# Editing a minibinder against an ArsR family regulator

A phenylalanine near the N-terminus of the target offers a binder two kinds of contact: an aromatic ring to lean against and a backbone available for hydrogen bonding. The target is an ArsR family transcriptional regulator from Euryarchaeota, possibly a single domain of it, and the binder is a helical miniprotein of 73 residues. All structures and effects on binding described here are computed, and none has been tested by experiment.

Target sequence: MKKETIDLFFSTKTLQIFLKMDEEDYVANIRHKVGCMYSYTTAKMRAFEKLGLVTSERKGRVVWYKLTDRGRVLREKLKDLVEG

Starting binder sequence: QTLGEGIVASFMLQIEFNADEARRSRSPGRRREARRLLRFHIRVLRRMLNAPDFDLSPEVRREGRAFLRRYEQ

A model of the two together, with the target as the first chain:
Amino acid sequence: MKKETIDLFFSTKTLQIFLKMDEEDYVANIRHKVGCMYSYTTAKMRAFEKLGLVTSERKGRVVWYKLTDRGRVLREKLKDLVEG
Amino acid sequence: QTLGEGIVASFMLQIEFNADEARRSRSPGRRREARRLLRFHIRVLRRMLNAPDFDLSPEVRREGRAFLRRYEQ
């Protein structure tokens, strides 16, 4: 957990991806908002899921990601700290 | 170890990396970007360490504050 968290948040776009996603969102939309590659965004979303910050569900041909309670709480705290 | 402590550790590494980049890079553009990122990570790290509801142990808070003293004038 520590190494994965360090590696994840060391990446320069990770915070932007996490803070700019909607409560429920999909990779194509998120990467458009952040201005990064689809595969890069997918890797970050899978890492967030492994840490319990989001869950995923396939709705038709698209995989949707939804913030968990833990993810939502962390995101609100980080938004306050970044924007404060 | 909490997620917050991992995020703090990551910010410390970012600060070290960008402080070194700002000092050693031969590119003025890279130095300028490194200084911008350095200021950002210092500001947010200080706020994380001072937020009582951010899930950090007292030991991590003390270590983080000692770390920040090295980068504040």

That phenylalanine is the target's F10, which lies with I6 and F9 against the binder's first helix. The binder's second helix and the loop after it meet the other end of the target chain, from K77 to the terminal G84. Each design is made from, and compared with, the best one so far, called the reference. The starting sequence is the first reference.

## 1. Positions 14 and 53

The first design combines Q to W at position 14 with D to E at position 53. In the binder's first helix, Q14 rests against the target's F10 and hydrogen-bonds to its backbone. D53, in a loop, forms a backbone hydrogen bond with the target's K77.

Computed binding goes down sharply, and both edits are dropped. The model cannot place this binder reliably, so there are no new contacts to read. Tryptophan may be too bulky beside F10, but the longer acidic side chain at position 53 could also contribute.

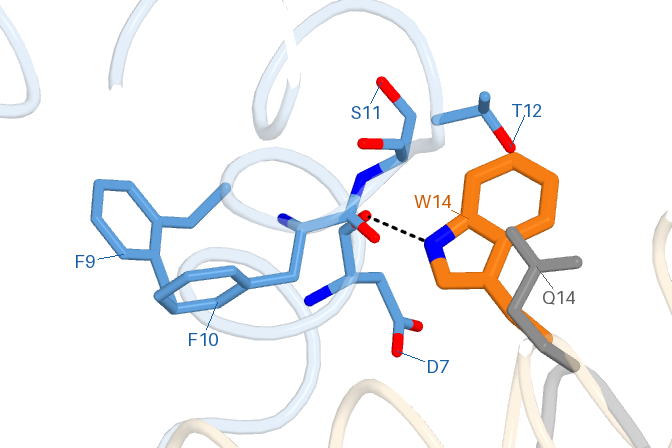
Q to W at position 14 is shown near target residues F9, F10 and T12, with the old side chain in gray, the new one in orange and the target's residues in blue. Only one of the repeated predictions is pictured each time, with dashes for its possible hydrogen bonds; the description keeps to bonds found in a majority of the models.

## 2. Position 58

The edit is P to E at position 58, in the binder's third helix, where the proline makes no consistent contact with the target.

Predicted affinity is essentially unchanged, and the reference stays. The glutamate does not engage the target either, which probably explains the tolerance. Elsewhere, the binder's Q1 loses touch with target K2 and its L3 with target L53, at no apparent cost.

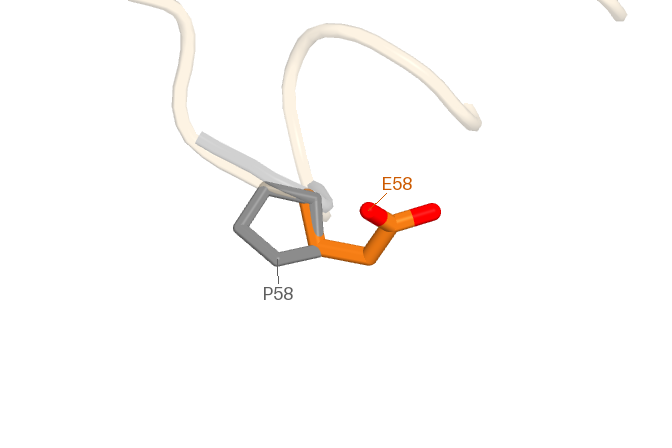
P to E at position 58 is shown, with no target residue close enough to be drawn.

## 3. Positions 11 and 14

Two edits fall in the first helix: F to L at position 11 and Q to T at position 14. The binder's F11 only grazes the target's L15, while Q14 meets both the ring and the backbone of F10.

The pair is predicted to weaken binding greatly and is discarded. No dependable bound arrangement emerges. Threonine branches close to the backbone and may be unable to supply the hydrogen bond, or the aromatic bulk at position 11 may support the helix. This design cannot separate the two possibilities.

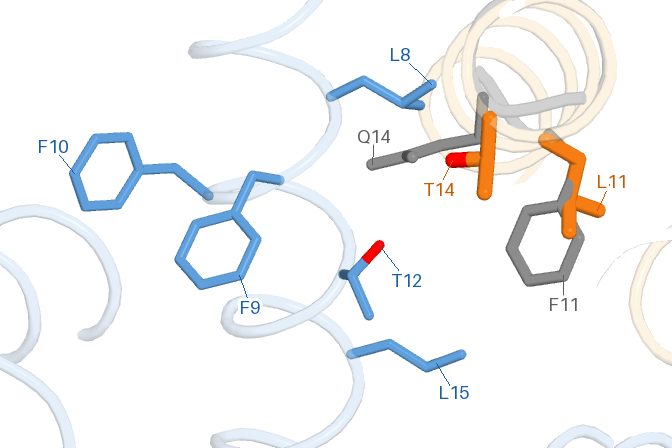
F to L at position 11 and Q to T at position 14 are shown with target residues including F9, F10, T12 and L15.

## 4. Position 47

Here the edit is R to K at position 47, in the second helix. The arginine lies against the target's L81 and G84 and hydrogen-bonds to the backbone of L81.

Predicted affinity decreases steeply, so arginine is kept. The lysine still touches L81 and bonds to the backbones of L81 and G84, although it no longer lies against G84. These contacts hardly explain so large a loss. One possibility is that arginine's broad, flat guanidinium group fits the end of the target's helix better than lysine's compact amine, despite their equal charge.

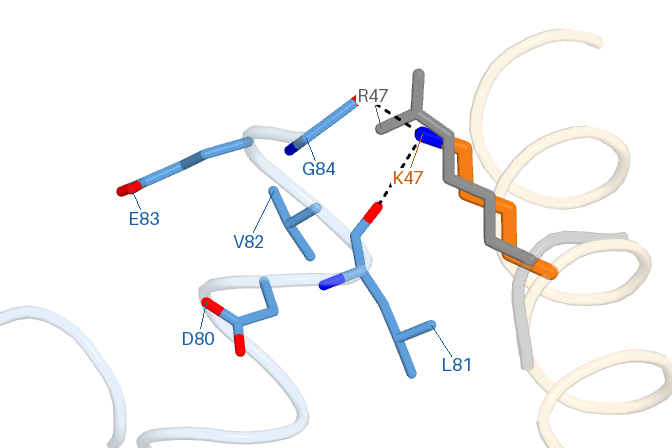
R to K at position 47 is shown with target residues D80 through G84.

## 5. Position 69

This design makes the edit R to K at position 69, in the third helix, where the arginine has no lasting contact with the target.

Computed binding holds about level, and the edit is not adopted. The lysine also stays clear of the target. The exchange that is so costly at position 47 probably matters little here because neither side chain has to fit a partner.

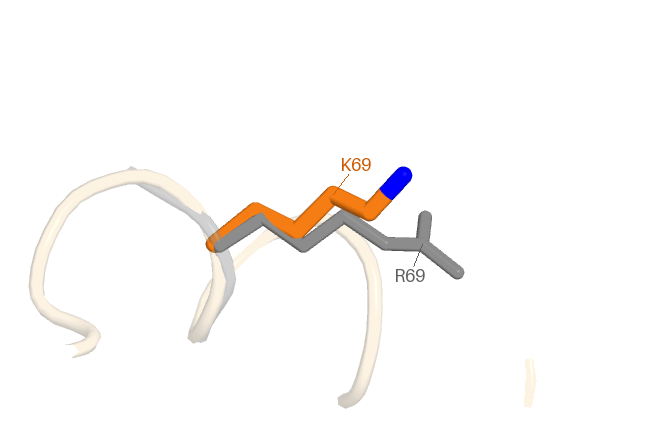
R to K at position 69 is shown, with no target residue near enough to appear.

## 6. Positions 13 and 14

The edits are L to M at position 13 and Q to M at position 14. Both original binder residues touch the target's F10, and Q14 also bonds to its backbone.

Together they are expected to hurt binding, and neither is retained. M13 now lies against target D7, and M14 merely brushes target S11. The binder's Q1 and A9 also lose their contacts with K2 and I6. Methionine cannot donate the hydrogen bond that glutamine does, and the loss of F10 by both positions is a likely cause, though the share of each edit is unknown.

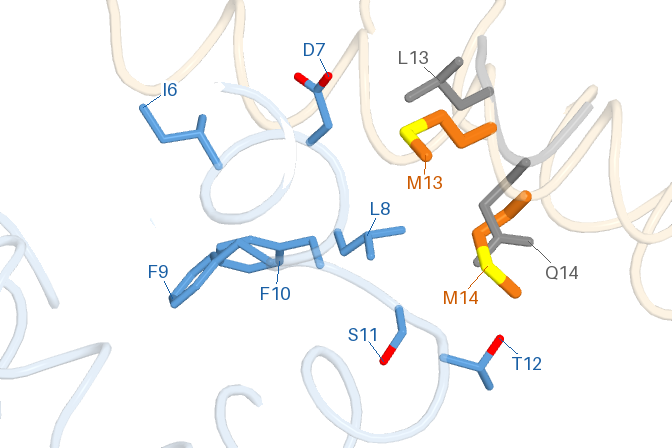
L to M at position 13 and Q to M at position 14 are shown with target residues I6 through T12.

## 7. Position 53

The edit is D to A at position 53, the loop residue that makes a backbone hydrogen bond with the target's K77.

Computed binding goes down, and the aspartate stays. Alanine preserves the hydrogen bond, so the contacts do not account for the result. The aspartate may stabilize the loop or offer a favorable charge near K77. The glutamate in design 1 keeps that charge, but its effect cannot be separated from that of the accompanying edit.

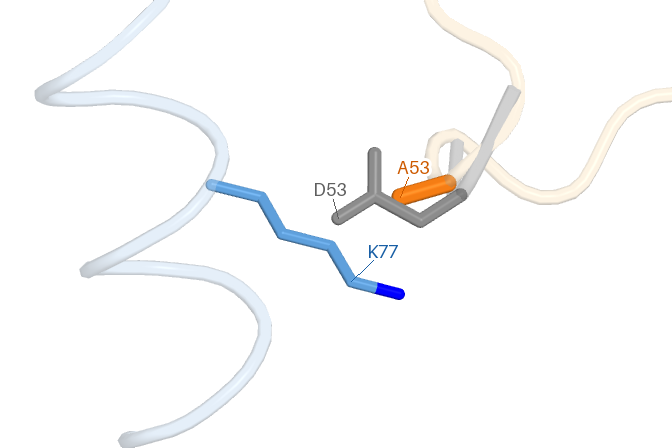
D to A at position 53 is shown beside the target's K77.

## 8. Position 7

In the first helix, the edit is I to V at position 7. The isoleucine sits against the target's F9 and L74, linking the two ends of the target chain.

This edit is predicted to weaken binding and is set aside. Valine keeps L74 but touches F10 in place of F9. The binder's L13 gains target I6, while its Q1, L3 and A9 lose K2, L51 and I6, respectively. A side chain one carbon shorter probably fills this hydrophobic space less well and lets the helix shift.

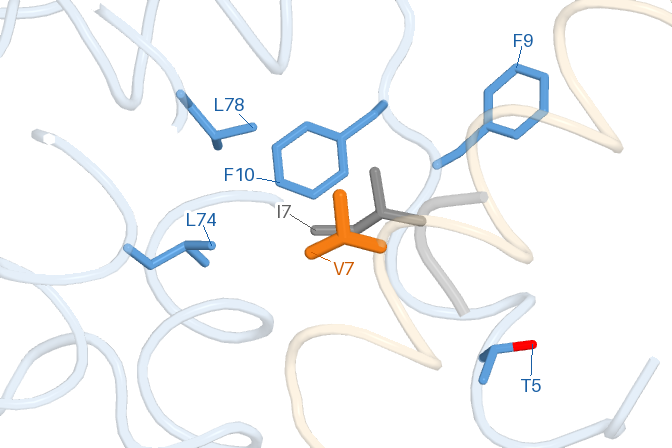
I to V at position 7 is shown with target residues including F9, F10 and L74.

## 9. Position 1

At the binder's N-terminus, the edit is Q to K at position 1. The glutamine rests against the target's K2.

Predicted affinity decreases, leaving the reference as it is. The new lysine has only a glancing contact with target M1. Design 2 loses the K2 contact without penalty, so that loss alone is an unlikely explanation. Added positive charge near K2 may be unfavorable.

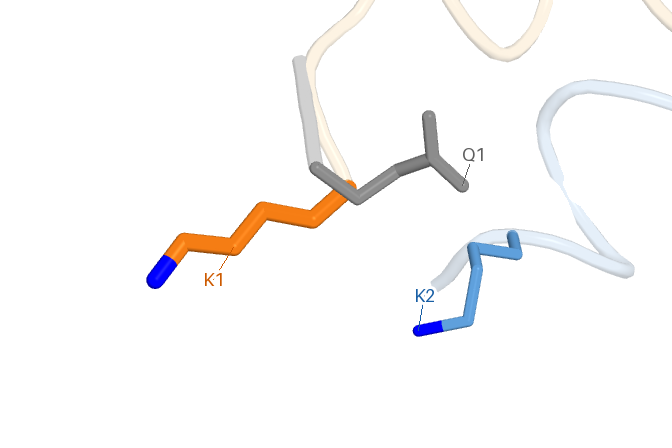
Q to K at position 1 is shown beside the target's K2.

## 10. Positions 13 and 14

This design pairs L to G at position 13 with Q to N at position 14. In the reference, both binder residues lie against the target's F10, with Q14 bonded to its backbone.

Computed binding goes up, and this design becomes the reference. G13 scarcely reaches F10, whereas N14 keeps both the hydrogen bond and the close contact. Asparagine carries the same amide as glutamine on a shorter arm, which may suit the spacing here. This comparison alone cannot credit either edit.

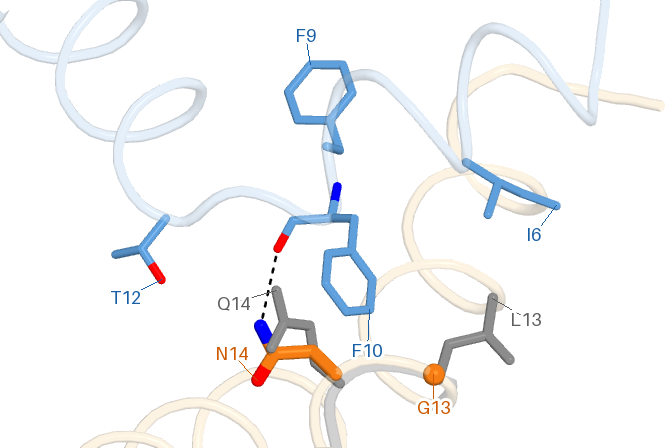
L to G at position 13 and Q to N at position 14 are shown with target residues I6, F9, F10 and T12.

## 11. Position 14

The edit is N to Q at position 14, with G13 left in place. The asparagine touches the target's F10 and bonds to its backbone.

Restoring glutamine is expected to hurt, so N14 is carried forward. Q14 makes the same kinds of contact with F10, and the binder's A9 even gains target M1, so the contacts do not reveal the cause. This design does isolate a preference for asparagine, whose shorter side chain may form the bond with better geometry or less loss of flexibility.

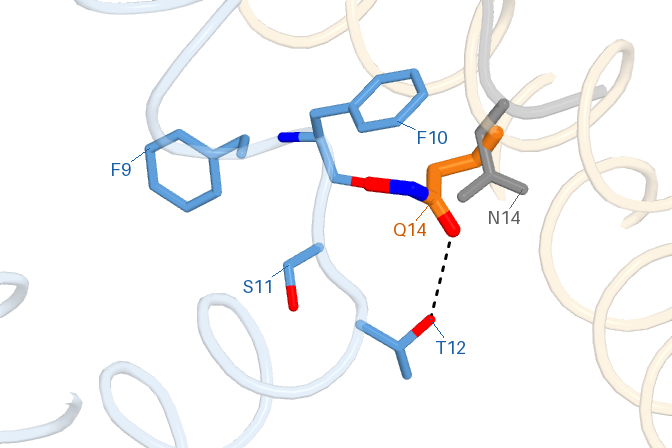
N to Q at position 14 is shown with target residues F9 through T12.

## 12. Positions 43 and 54

The edits are R to H at position 43 and F to Y at position 54. In the second helix, R43 hydrogen-bonds to the backbone of the target's V82. In the following loop, F54 nestles against the target's L78 and L81.

Predicted affinity decreases drastically, and both edits are rejected. The binder's placement becomes too uncertain to interpret. Histidine may be too short to reach V82, and tyrosine may push a polar hydroxyl against the leucines. Either or both could be responsible.

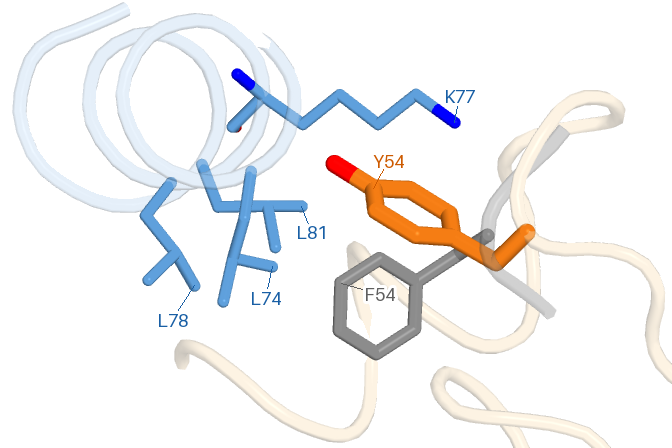
F to Y at position 54 is shown with target residues L74, K77, L78 and L81.

## 13. Position 47

The edit is R to P at position 47. In the current reference, this arginine lies against the target's L81 and G84 and bonds to the backbone of each.

Proline is predicted to weaken binding severely, and R47 remains. Only the nonpolar contact with L81 survives. Proline cannot donate hydrogen bonds and is likely to distort the second helix. Since lysine also fares badly while retaining such bonds, the position seems to call for arginine's particular shape.

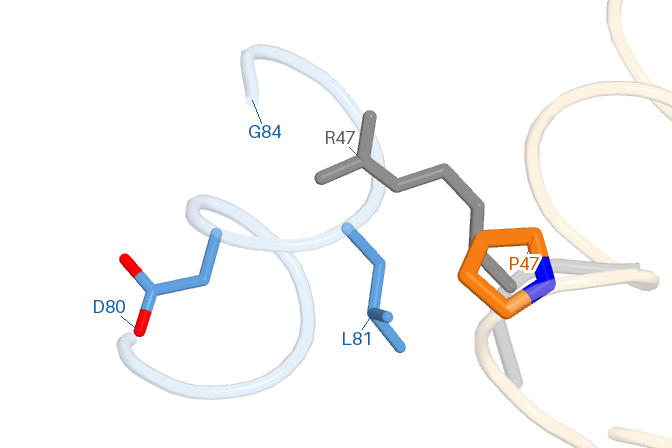
R to P at position 47 is shown with target residues D80, L81 and G84.

## 14. Position 13

The edit is G to L at position 13, with N14 retained. The glycine makes only marginal contact with the target's F10.

Predicted affinity increases, making this design the reference. Leucine again rests against F10, probably covering more of the ring and steadying the helix better than glycine can. The gain in design 10 therefore appears to come from asparagine, in spite of the glycine that accompanies it.

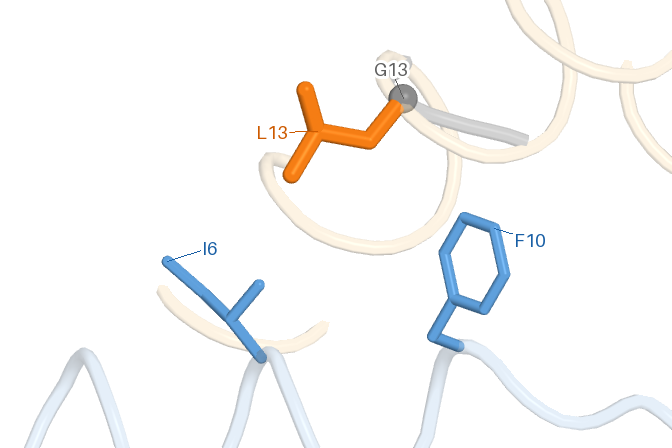
G to L at position 13 is shown with the target's I6 and F10.

## 15. Position 51

In the loop after the second helix, the edit is A to S at position 51. The alanine lightly touches the target's L81.

Computed binding goes down, and alanine is kept. Serine has no persistent target contact. The binder's L3 trades target L51 and R70 for L74, while its V44 gains L81 and its D53 moves against K77. A hydroxyl may be unwelcome beside L81 or may alter the loop, but these scattered changes point to no single cause.

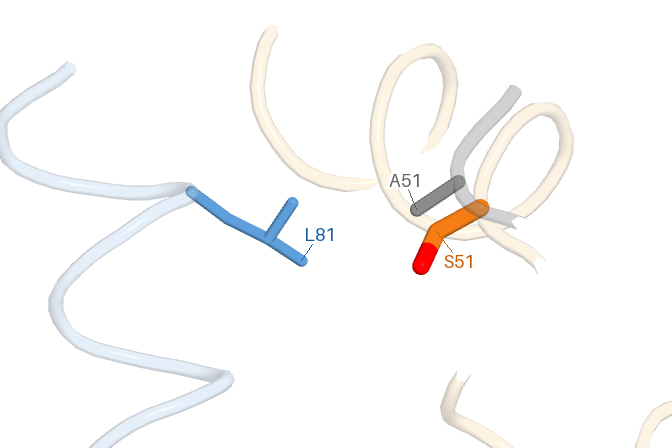
A to S at position 51 is shown beside the target's L81.

## 16. Position 4

The edit is G to E at position 4, early in the first helix, where the glycine makes no regular contact with the target.

The edit is expected to help, and the design takes over as the reference. E4 lies against the target's L74 and forms a salt bridge with K77. The gain could come from the new packing, the charge pairing or glutamate's greater tendency to form a helix.

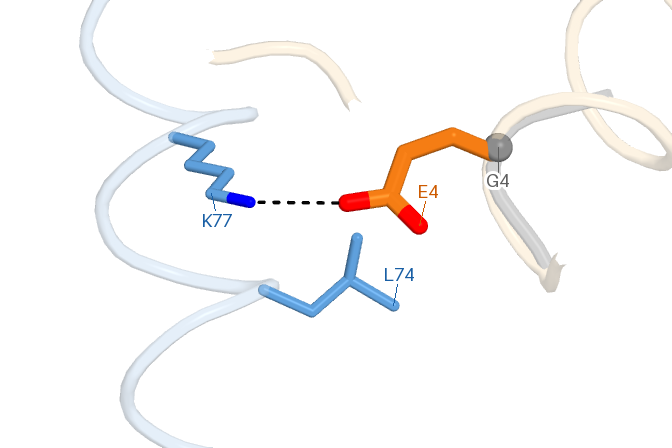
G to E at position 4 is shown with the target's L74 and K77.

## 17. Position 4

This design makes the edit E to Q at position 4. The glutamate touches the target's L74 and pairs with K77.

Predicted affinity stays about the same, and the reference keeps E4. Glutamine preserves the L74 contact but lacks the salt bridge, and the binder's F54 loses touch with K77. The charge thus seems dispensable. The advantage over glycine more likely comes from covering L74 or stabilizing the helix, which both side chains can do.

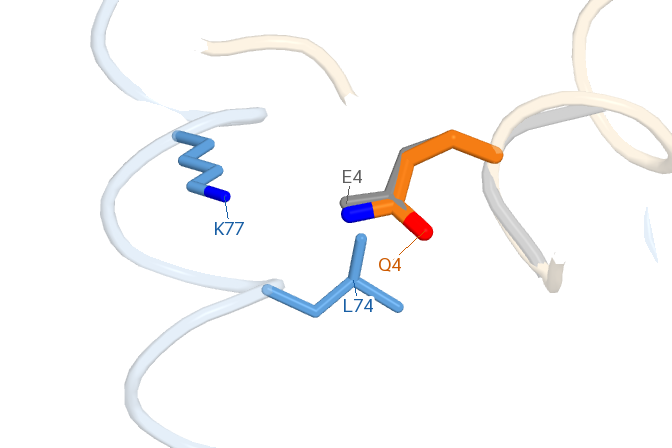
E to Q at position 4 is shown with the target's L74 and K77.

## The final design and what the predictions favor

The best design overall is design 16: QTLEEGIVASFMLNIEFNADEARRSRSPGRRREARRLLRFHIRVLRRMLNAPDFDLSPEVRREGRAFLRRYEQ

It differs from the start by G to E at position 4 and Q to N at position 14. Its predicted affinity is far higher than that of the starting binder, and its interface is modeled with confidence.

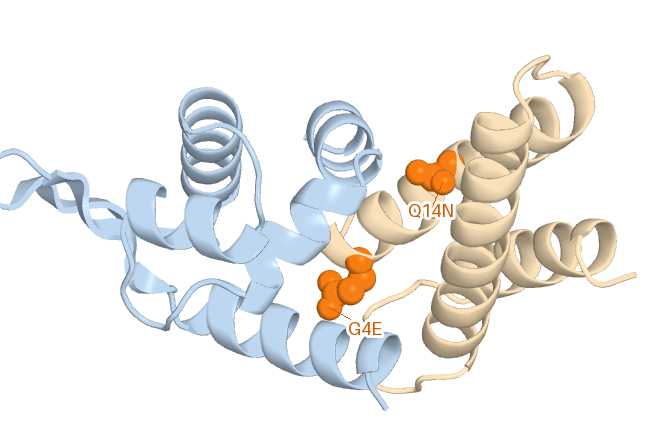
The whole final complex is shown with the target in pale blue, the binder in pale orange and the side chains that differ from the start as orange spheres.

Around the target's F10, the predictions favor a binder that combines nonpolar cover with hydrogen bonds to the backbone. Leucine at position 13 covers the ring, and asparagine at 14 is preferred to glutamine for the bond. S10 and F17 of the binder also meet this region in the final model, though neither is edited here. Toward the target's F9 and L74, isoleucine at position 7 is favored over valine, and position 4 benefits from glutamate or glutamine, with no evident need for charge.

At the target's C-terminal end, the predictions favor arginine at binder position 47, which in the final model bonds to the backbones of D80, L81 and G84. They also favor alanine at 51 and aspartate at 53. The binder's F40, V44, M48 and F54 supply nonpolar contacts across L78, L81 and V82. R43 and F54 are best kept, although they are tested only together.

The predictions argue against lysine or proline at position 47, lysine at position 1, glycine at 13 and serine at 51. Tryptophan, threonine and methionine at position 14 are suspect, but each appears only alongside another edit. Positions 58 and 69, away from the interface, tolerate the edits tried and show no predicted gain.